User: The target is the Rho-binding antiterminator from Thiomicrorhabdus: MPISCHLYDQLEIAAMHKRKLKLVFKDPNHPFHNRIVSVQDLQTRNSQEYALTENGETIALEGLDRLETVS

The starting binder is a nanobody: QVQLVESGGGLVQPGGSLRLSCAASGSAFSLLAMGWYRQAPGKQRELVAHINSDGSTNYADSVKGRFTISRDNAKNTVYLQMNSLKPEDTAVYYCNEVIYTGNGILGDAGGGYGSWGQGTQVTVSS

Structure prediction before any mutation:
């Protein structure tokens, strides 16, 4: 399932402003669950959304529940 | 469509070294996290090293200190320098994209390049 437009917009805004976000996934075993990242870019491939982090990690956003801002 | 061609494998004695190469076609290579995977007979394919688009690297504990991954974006190529080889390093080695998913760190047949290459055999034996 693609992520909601609301979450996608939040990610886009955070990427534009170079803000760090905490990613909260529905599955607590997701490797980026509760991880704080800086998103450089967003990509869509075959109707799935991915975030590219400042470190160059590609994260599948399927199952993202919410975002939390950090300082 | 992107193709991946692995090379550099061979037969080597324990303690020896090999350098693997992965040639990729496609203009997006410099944006991808790339990894080396291996599959021993009867075992699942496992990620042994990866290099992010910013050049940062990560290694499986079993190869840390012995293997070095690097990339040359001008040549669309990823390398794996393997030193101090052990019989347990015997496997077919493959390169592909690395994507973080809910099932962990996975590269699969659709990992950005459409399919896996043929791989390159590494055999460490007396």
């Amino acid at each position: 399932m693609p992520i909601s437009c609301h979450l996608y917009d939040q990610l886009e805004i955070a990427a534009m402003h170079k803000r760090k976000l905490k990613l909260v996934f529905k599955d607590p075993n997701h490797p980026f669950h509760n991880r704080i990242v800086s998103v450089q870019d967003l990509q869509t491939r075959n109707s799935q959304e991915y975030a590219l982090t400042e470190n160059g990690e590609t994260i599948a956003l399927e199952g993202l529940d919410r975002l939390e801002t950090v300082s | 469509q992107v193709q991946l061609v692995e090379s550099g494998g061979g037969l080597v004695q324990p303690g020896g070294s090999l350098r693997l190469s992965c040639a990729a076609s496609g203009s997006a290579f410099s944006l991808l996290a790339m990894g080396w995977y291996r599959q021993a007979p009867g075992k699942q394919r496992e990620l042994v090293a990866h290099i992010n688009s910013d050049g940062s690297t990560n290694y499986a504990d079993s190869v840390k200190g012995r293997f070095t991954i690097s990339r040359d974006n001008a040549k669309n190529t990823v390398y794996l320098q393997m030193n101090s080889l052990k019989p347990e390093d015997t496997a077919v080695y493959y390169c592909n994209e690395v994507i973080y998913t809910g099932n962990g760190i996975l590269g699969d047949a659709g990992g950005g390049y459409g399919s896996w290459g043929q791989g390159t055999q590494v055999t460490v034996s007396s």

Where do they meet?

Expert: The site spans target strands carrying R45, Y50 and G56 to A60, plus loop residues including P31, F32 and N55. The binder reaches it mainly through CDR3 residues E97, I99, Y100 and T101, while N52 and D54 in CDR2 rest against target G56 and N55. Numbering runs sequentially along each chain rather than by an antibody scheme. All structures and binding outcomes here are computed, not measured.

User: Binder E97 forms a salt bridge with target R45. Binder Y100 packs against target P31, F32 and E57, and its backbone hydrogen-bonds to those of T58 and A60. Does E97Y+Y100R improve, impair or maintain binding?

Expert: It likely impairs it, and the starting design stays. The mutant has no reliably modelled pose. Losing both a charge pair and an aromatic contact could explain that, but their effects can't be separated here.

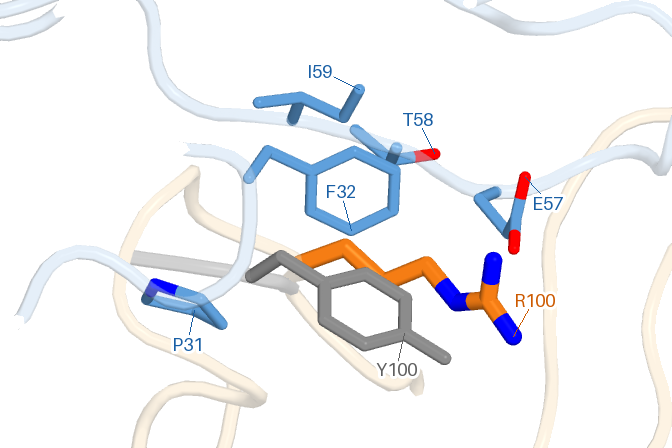
Y100R laid onto the earlier pose near target P31, F32 and E57, with the old side chain gray, the new one orange and target residues blue. Each close-up shows one of several predicted models, with close polar atoms joined by dashes; a bond that most other predictions lack is treated as absent in the text.

User: What is the expected outcome of E97R alone, changing just the binder's partner for target R45?

Expert: Binding is likely impaired relative to the starting design. No dependable pose emerges, presumably because an attractive pair of charges becomes two positive groups facing each other.

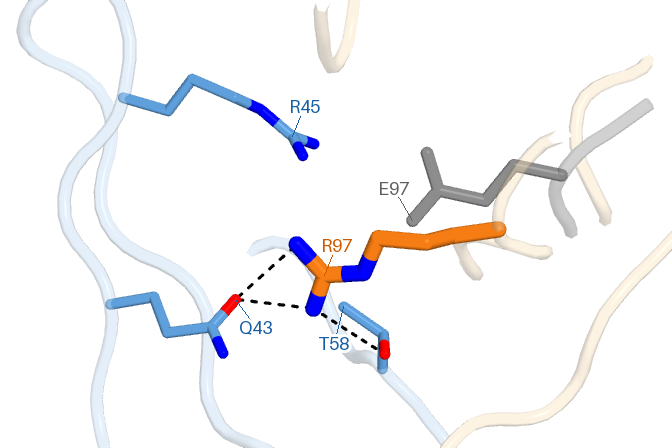
E97R with target Q43, R45 and T58.

User: Binder L106, in CDR3, has no steady contact with the target. What would you anticipate from L106E?

Expert: A predicted improvement, making this the best design so far. E106 has no steady contact either, so the interface doesn't explain the gain. Glutamate may suit a water-exposed loop position better than leucine does.

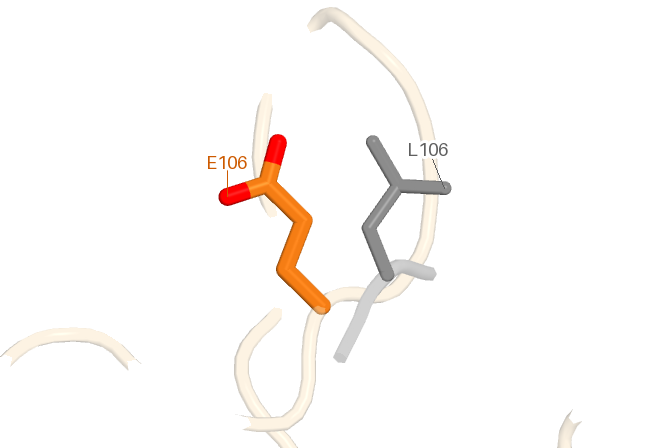
L106E, with no target residue close enough to draw.

User: Binder T101 packs against target A60. What happens if we add T101I?

Expert: Predicted binding gets much weaker, and the pose becomes uncertain, so T101 stays. Isoleucine is larger and lacks threonine's hydroxyl. It may crowd A60 right beside the backbone hydrogen bonds of binder Y100.

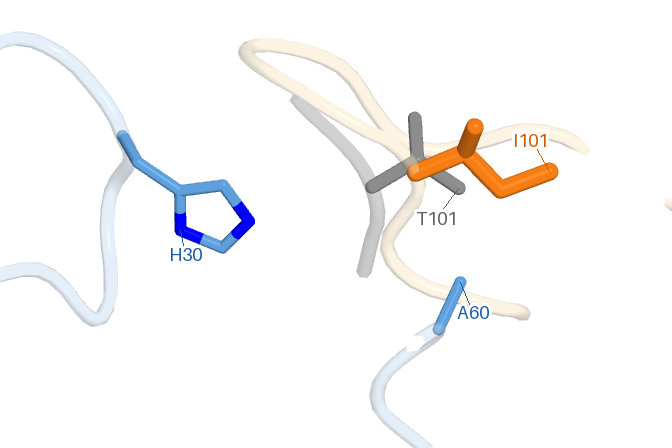
T101I with target H30 and A60.

User: Binder N52 now only grazes target N55, while binder I99 packs against target Y50 and T58. What's your estimate for N52D+I99Y?

Expert: It likely impairs binding severely, with no trustworthy pose, and neither edit is kept. Tyrosine may be too bulky for isoleucine's place, and aspartate brings negative charge toward a target loop flanked by E54 and E57. Either could be responsible.

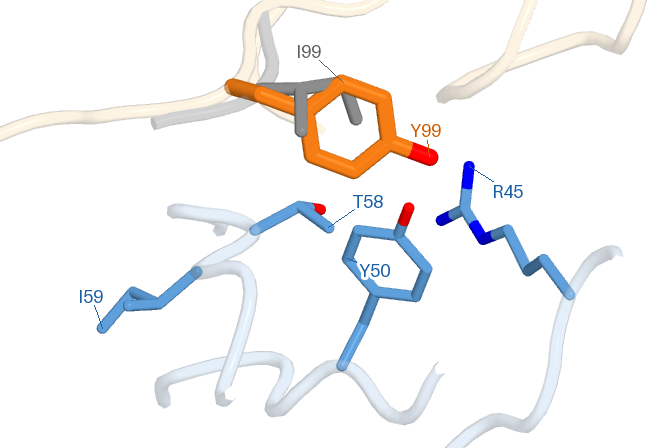
I99Y laid onto the earlier pose, with target R45, Y50, T58 and I59.

User: Binder S53, in CDR2, lightly touches target N55 and G56. How should S53E compare with the best design so far?

Expert: Binding is likely far worse, so serine stays. The mutant can't be placed with confidence. A long acidic side chain probably fits poorly against this tight turn, especially with target E54 nearby.

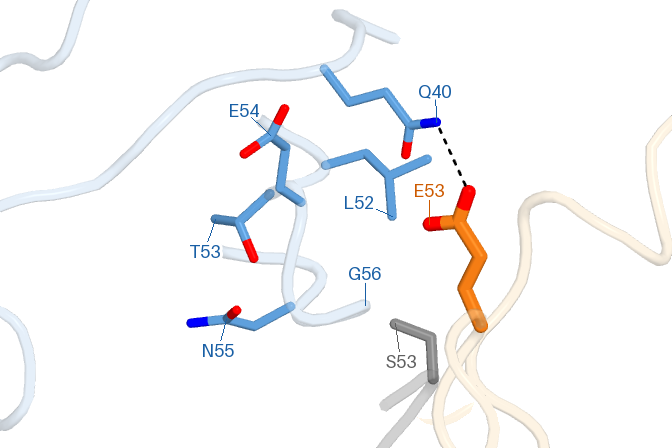
S53E with target Q40 and the stretch from L52 to G56.

User: Binder G110, in CDR3, brushes target R45 and N46. If you tried G110F, what would you expect?

Expert: Essentially no change in predicted binding, and the edit isn't carried forward. F110 finds no lasting contact. The loop seems to have room for a ring here, but no surface to pack it against.

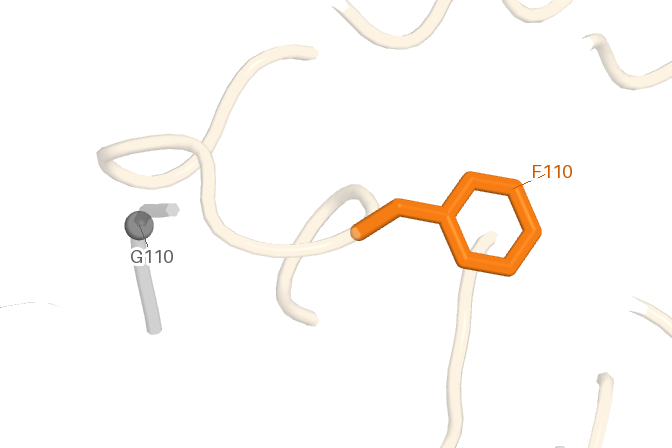
G110F, with the old binder laid onto the new pose and no target residue close enough to draw.

User: Binder Y100 still lies against target P31, F32 and E57. What happens with Y100D?

Expert: Predicted binding drops sharply and no reliable pose remains, so tyrosine stays. Aspartate could in principle make the same backbone hydrogen bonds, but it can't cover P31 and F32, and it would put negative charge near E57.

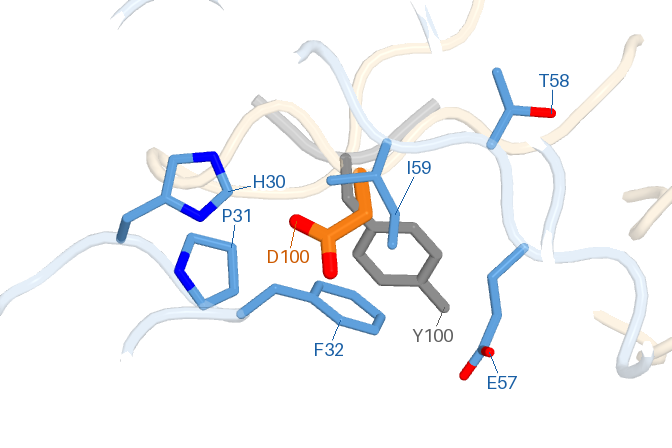
Y100D laid onto the earlier pose, with target residues including P31, F32 and E57.

User: Binder E97 pairs with target R45. Would E97Q improve, impair or maintain binding?

Expert: It likely impairs it, leaving the pose uncertain, and E97 is retained. Glutamine has nearly glutamate's shape but no charge. Together with E97R, this suggests that the negative charge itself matters opposite R45.

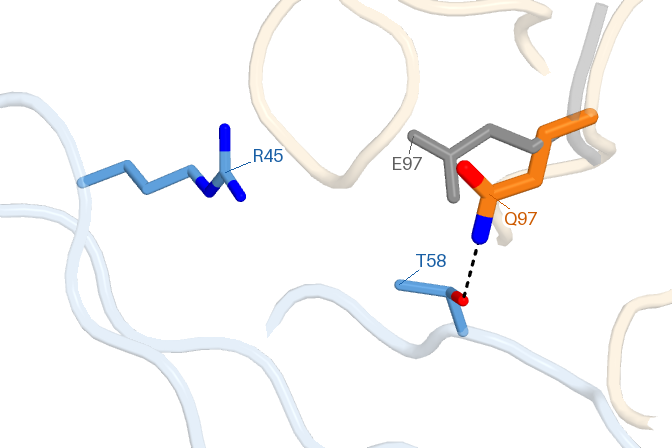
E97Q with target R45 and T58.

User: Binder T101 rests on target A60, and binder G102 skims target H30 and P31. What is the expected result of T101S+G102A?

Expert: Binding is likely improved, and both edits join L106E in the best design so far. S101 lightly touches target H30, P31 and A60, while A102 brushes D27, N29, H30 and P31. Serine may ease crowding, consistent with the T101I result, and alanine may steady the loop. Neither edit can be credited alone.

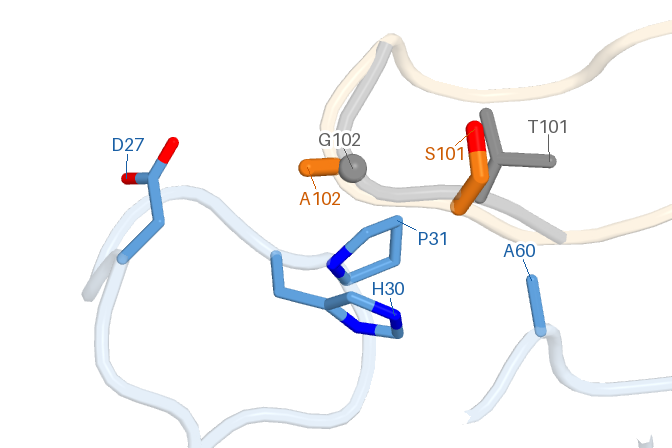
T101S+G102A with target D27, H30, P31 and A60.

User: Binder I99 sits against target Y50 and T58, and A102 has those light loop contacts. What would you anticipate from I99W+A102Y?

Expert: A large predicted decline, with no dependable pose, so both are dropped. Both mutants with an aromatic ring at 99 fare badly, hinting at limited room. Each carries another edit, though, so position 99 isn't isolated.

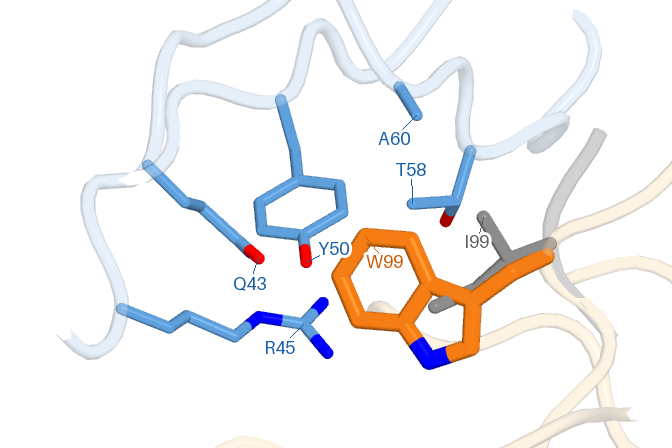
I99W laid onto the earlier pose, with target Q43, R45, Y50, T58 and A60.

User: What if we go with Y100M, changing the binder ring that meets target P31, F32 and E57?

Expert: Predicted binding gets much weaker, the pose is unresolved, and Y100 stays. Methionine is hydrophobic but flexible and has no flat face. With Y100D, this suggests that the patch favors an aromatic ring, and that hydrophobicity alone isn't enough.

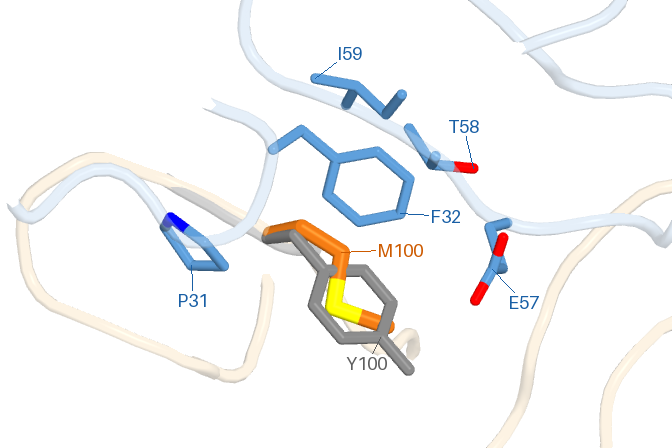
Y100M with target P31, F32, E57, T58 and I59.

User: Binder G104 makes slight contact with target P31. What's your estimate for G104V?

Expert: It likely impairs binding and isn't kept. V104 has no steady target contact, although binder A102 now packs against target H30. Branched valine may force the loop into a less favorable shape.

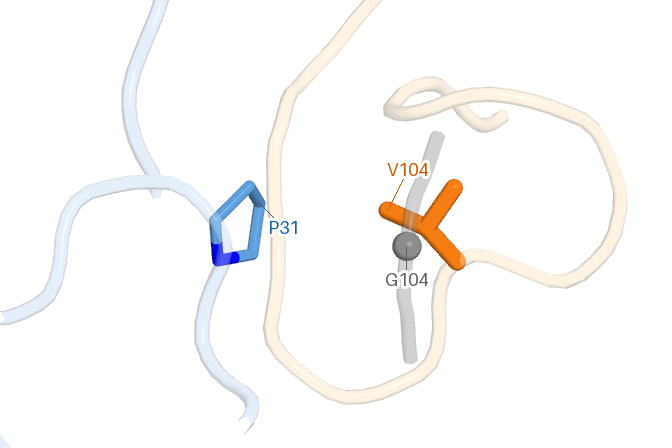
G104V with target P31.

User: How is G104S expected to do at that same spot beside target P31?

Expert: Binding is likely impaired relative to the best design so far, so G104 remains. Serine keeps the light touch on P31, so contacts don't explain the loss. Since both replacements do worse, the loop may need backbone angles that glycine adopts most easily.

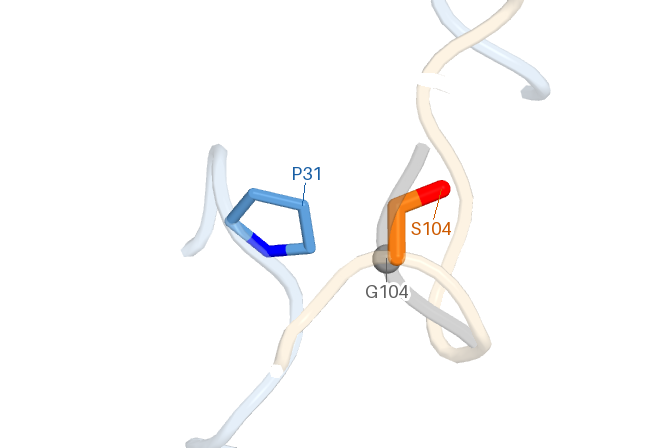
G104S with target P31.

User: Binder Y100 packs on target P31, F32 and E57, and binder A102 grazes the loop from D27 to P31. What would you anticipate from Y100F+A102G?

Expert: A predicted decline, and neither is kept. F100 preserves the backbone hydrogen bonds and the packing on F32 and E57, but no longer packs on P31. G102 lightly touches D27, H30 and P31. The ring seems enough to hold the pose, while the loss could come from the missing hydroxyl, a looser loop or both.

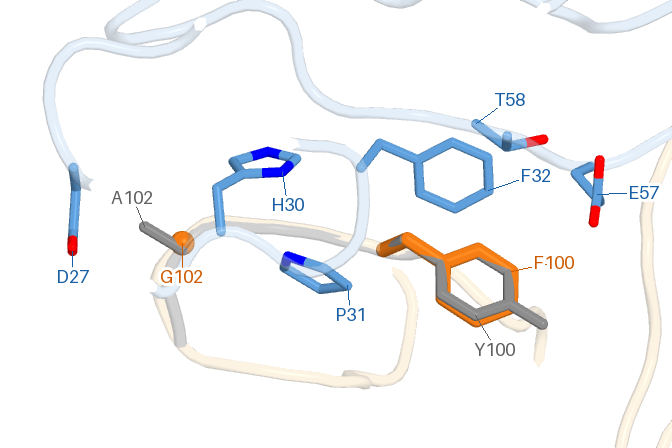
Y100F+A102G with target residues including H30, P31, F32 and E57.

User: Binder L31, in CDR1, packs against target L52, and A102 still skims the loop around target H30. What happens with L31I+A102N?

Expert: Predicted binding is roughly unchanged, so the best design so far stands. I31 keeps the contact with L52, as suits a similar hydrophobic side chain. N102 brushes target F25, D27, H30, E62 and G63, apparently trading one set of light contacts for another.

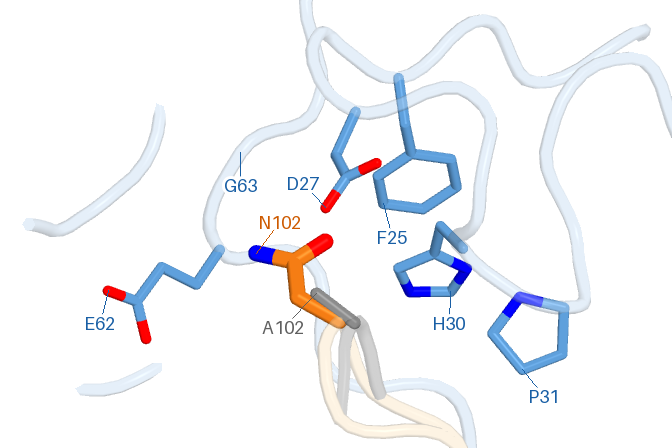
A102N with target F25, D27, H30, P31, E62 and G63.

User: Binder D54 packs against target N55, and in the current design binder D108 forms a salt bridge with target R45. Does D54G+D108P improve, impair or maintain binding?

Expert: It likely improves it, and both edits carry forward. G54 only grazes N55, and P108 has no steady contact. However, binder A33 gains a backbone hydrogen bond with target G56, while binder N52 packs on N55 and hydrogen-bonds to E57. Removing an acid near target E54 may let CDR2 settle closer, and proline may stiffen CDR3. Their shares are unknown, but the D108 salt bridge appears dispensable in this combination.

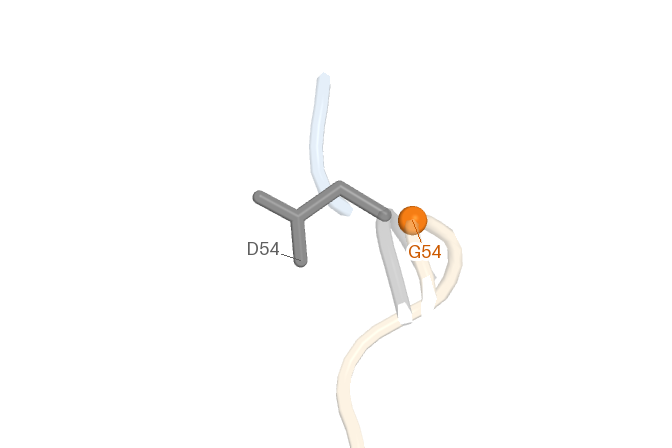
D54G, with the old binder laid onto the new pose and no target residue close enough to draw.

User: Binder G114, late in CDR3, has no steady target contact. What is the expected outcome of G114A?

Expert: Binding is likely improved relative to the best design so far, and the edit is kept. A114 makes no steady contact itself, but neighboring binder Y113 gains a hydrogen bond to target Q43. Alanine may restrict the backbone in a way that positions the tyrosine.

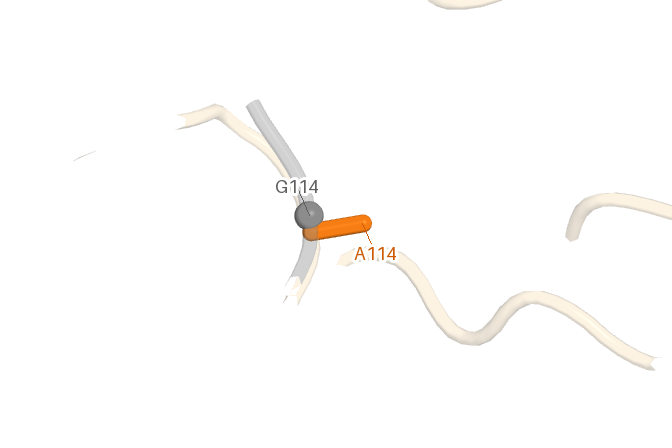
G114A, with no target residue close enough to draw.

User: Which design is best overall?

Expert: The one carrying D54G+T101S+G102A+L106E+D108P+G114A. It has a confidently modelled interface and is predicted to bind far better than the start.

Its sequence is: QVQLVESGGGLVQPGGSLRLSCAASGSAFSLLAMGWYRQAPGKQRELVAHINSGGSTNYADSVKGRFTISRDNAKNTVYLQMNSLKPEDTAVYYCNEVIYSANGIEGPAGGGYASWGQGTQVTVSS

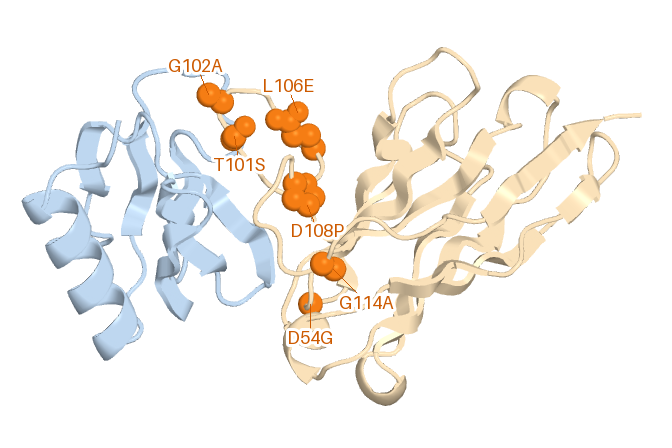
The final complex, with the target pale blue, the binder pale orange and side chains that differ from the start as orange spheres.

User: So what does this target want from a binder?

Expert: The predictions favor keeping the CDR3 core: a negative charge at 97 facing target R45, a compact hydrophobic side chain at 99 against Y50 and T58, and tyrosine at 100 against P31, F32 and E57, its backbone paired with T58 and A60.

Around that core, binder L32 packs on target L52, and binder A33, N52 and S53 hydrogen-bond along target N55 to E57. Binder I105 rests on target P31, while Y113 packs on R45 and hydrogen-bonds to Q43. The predictions favor small residues at 53 and 101, glycine at 104, and trying edits just off the interface, since none of the retained replacements makes a firm contact itself.

They argue against losing the charge at 97 or the ring at 100, adding bulk at 101 and possibly 99, and placing acidic side chains near the target's E54 to E57 turn.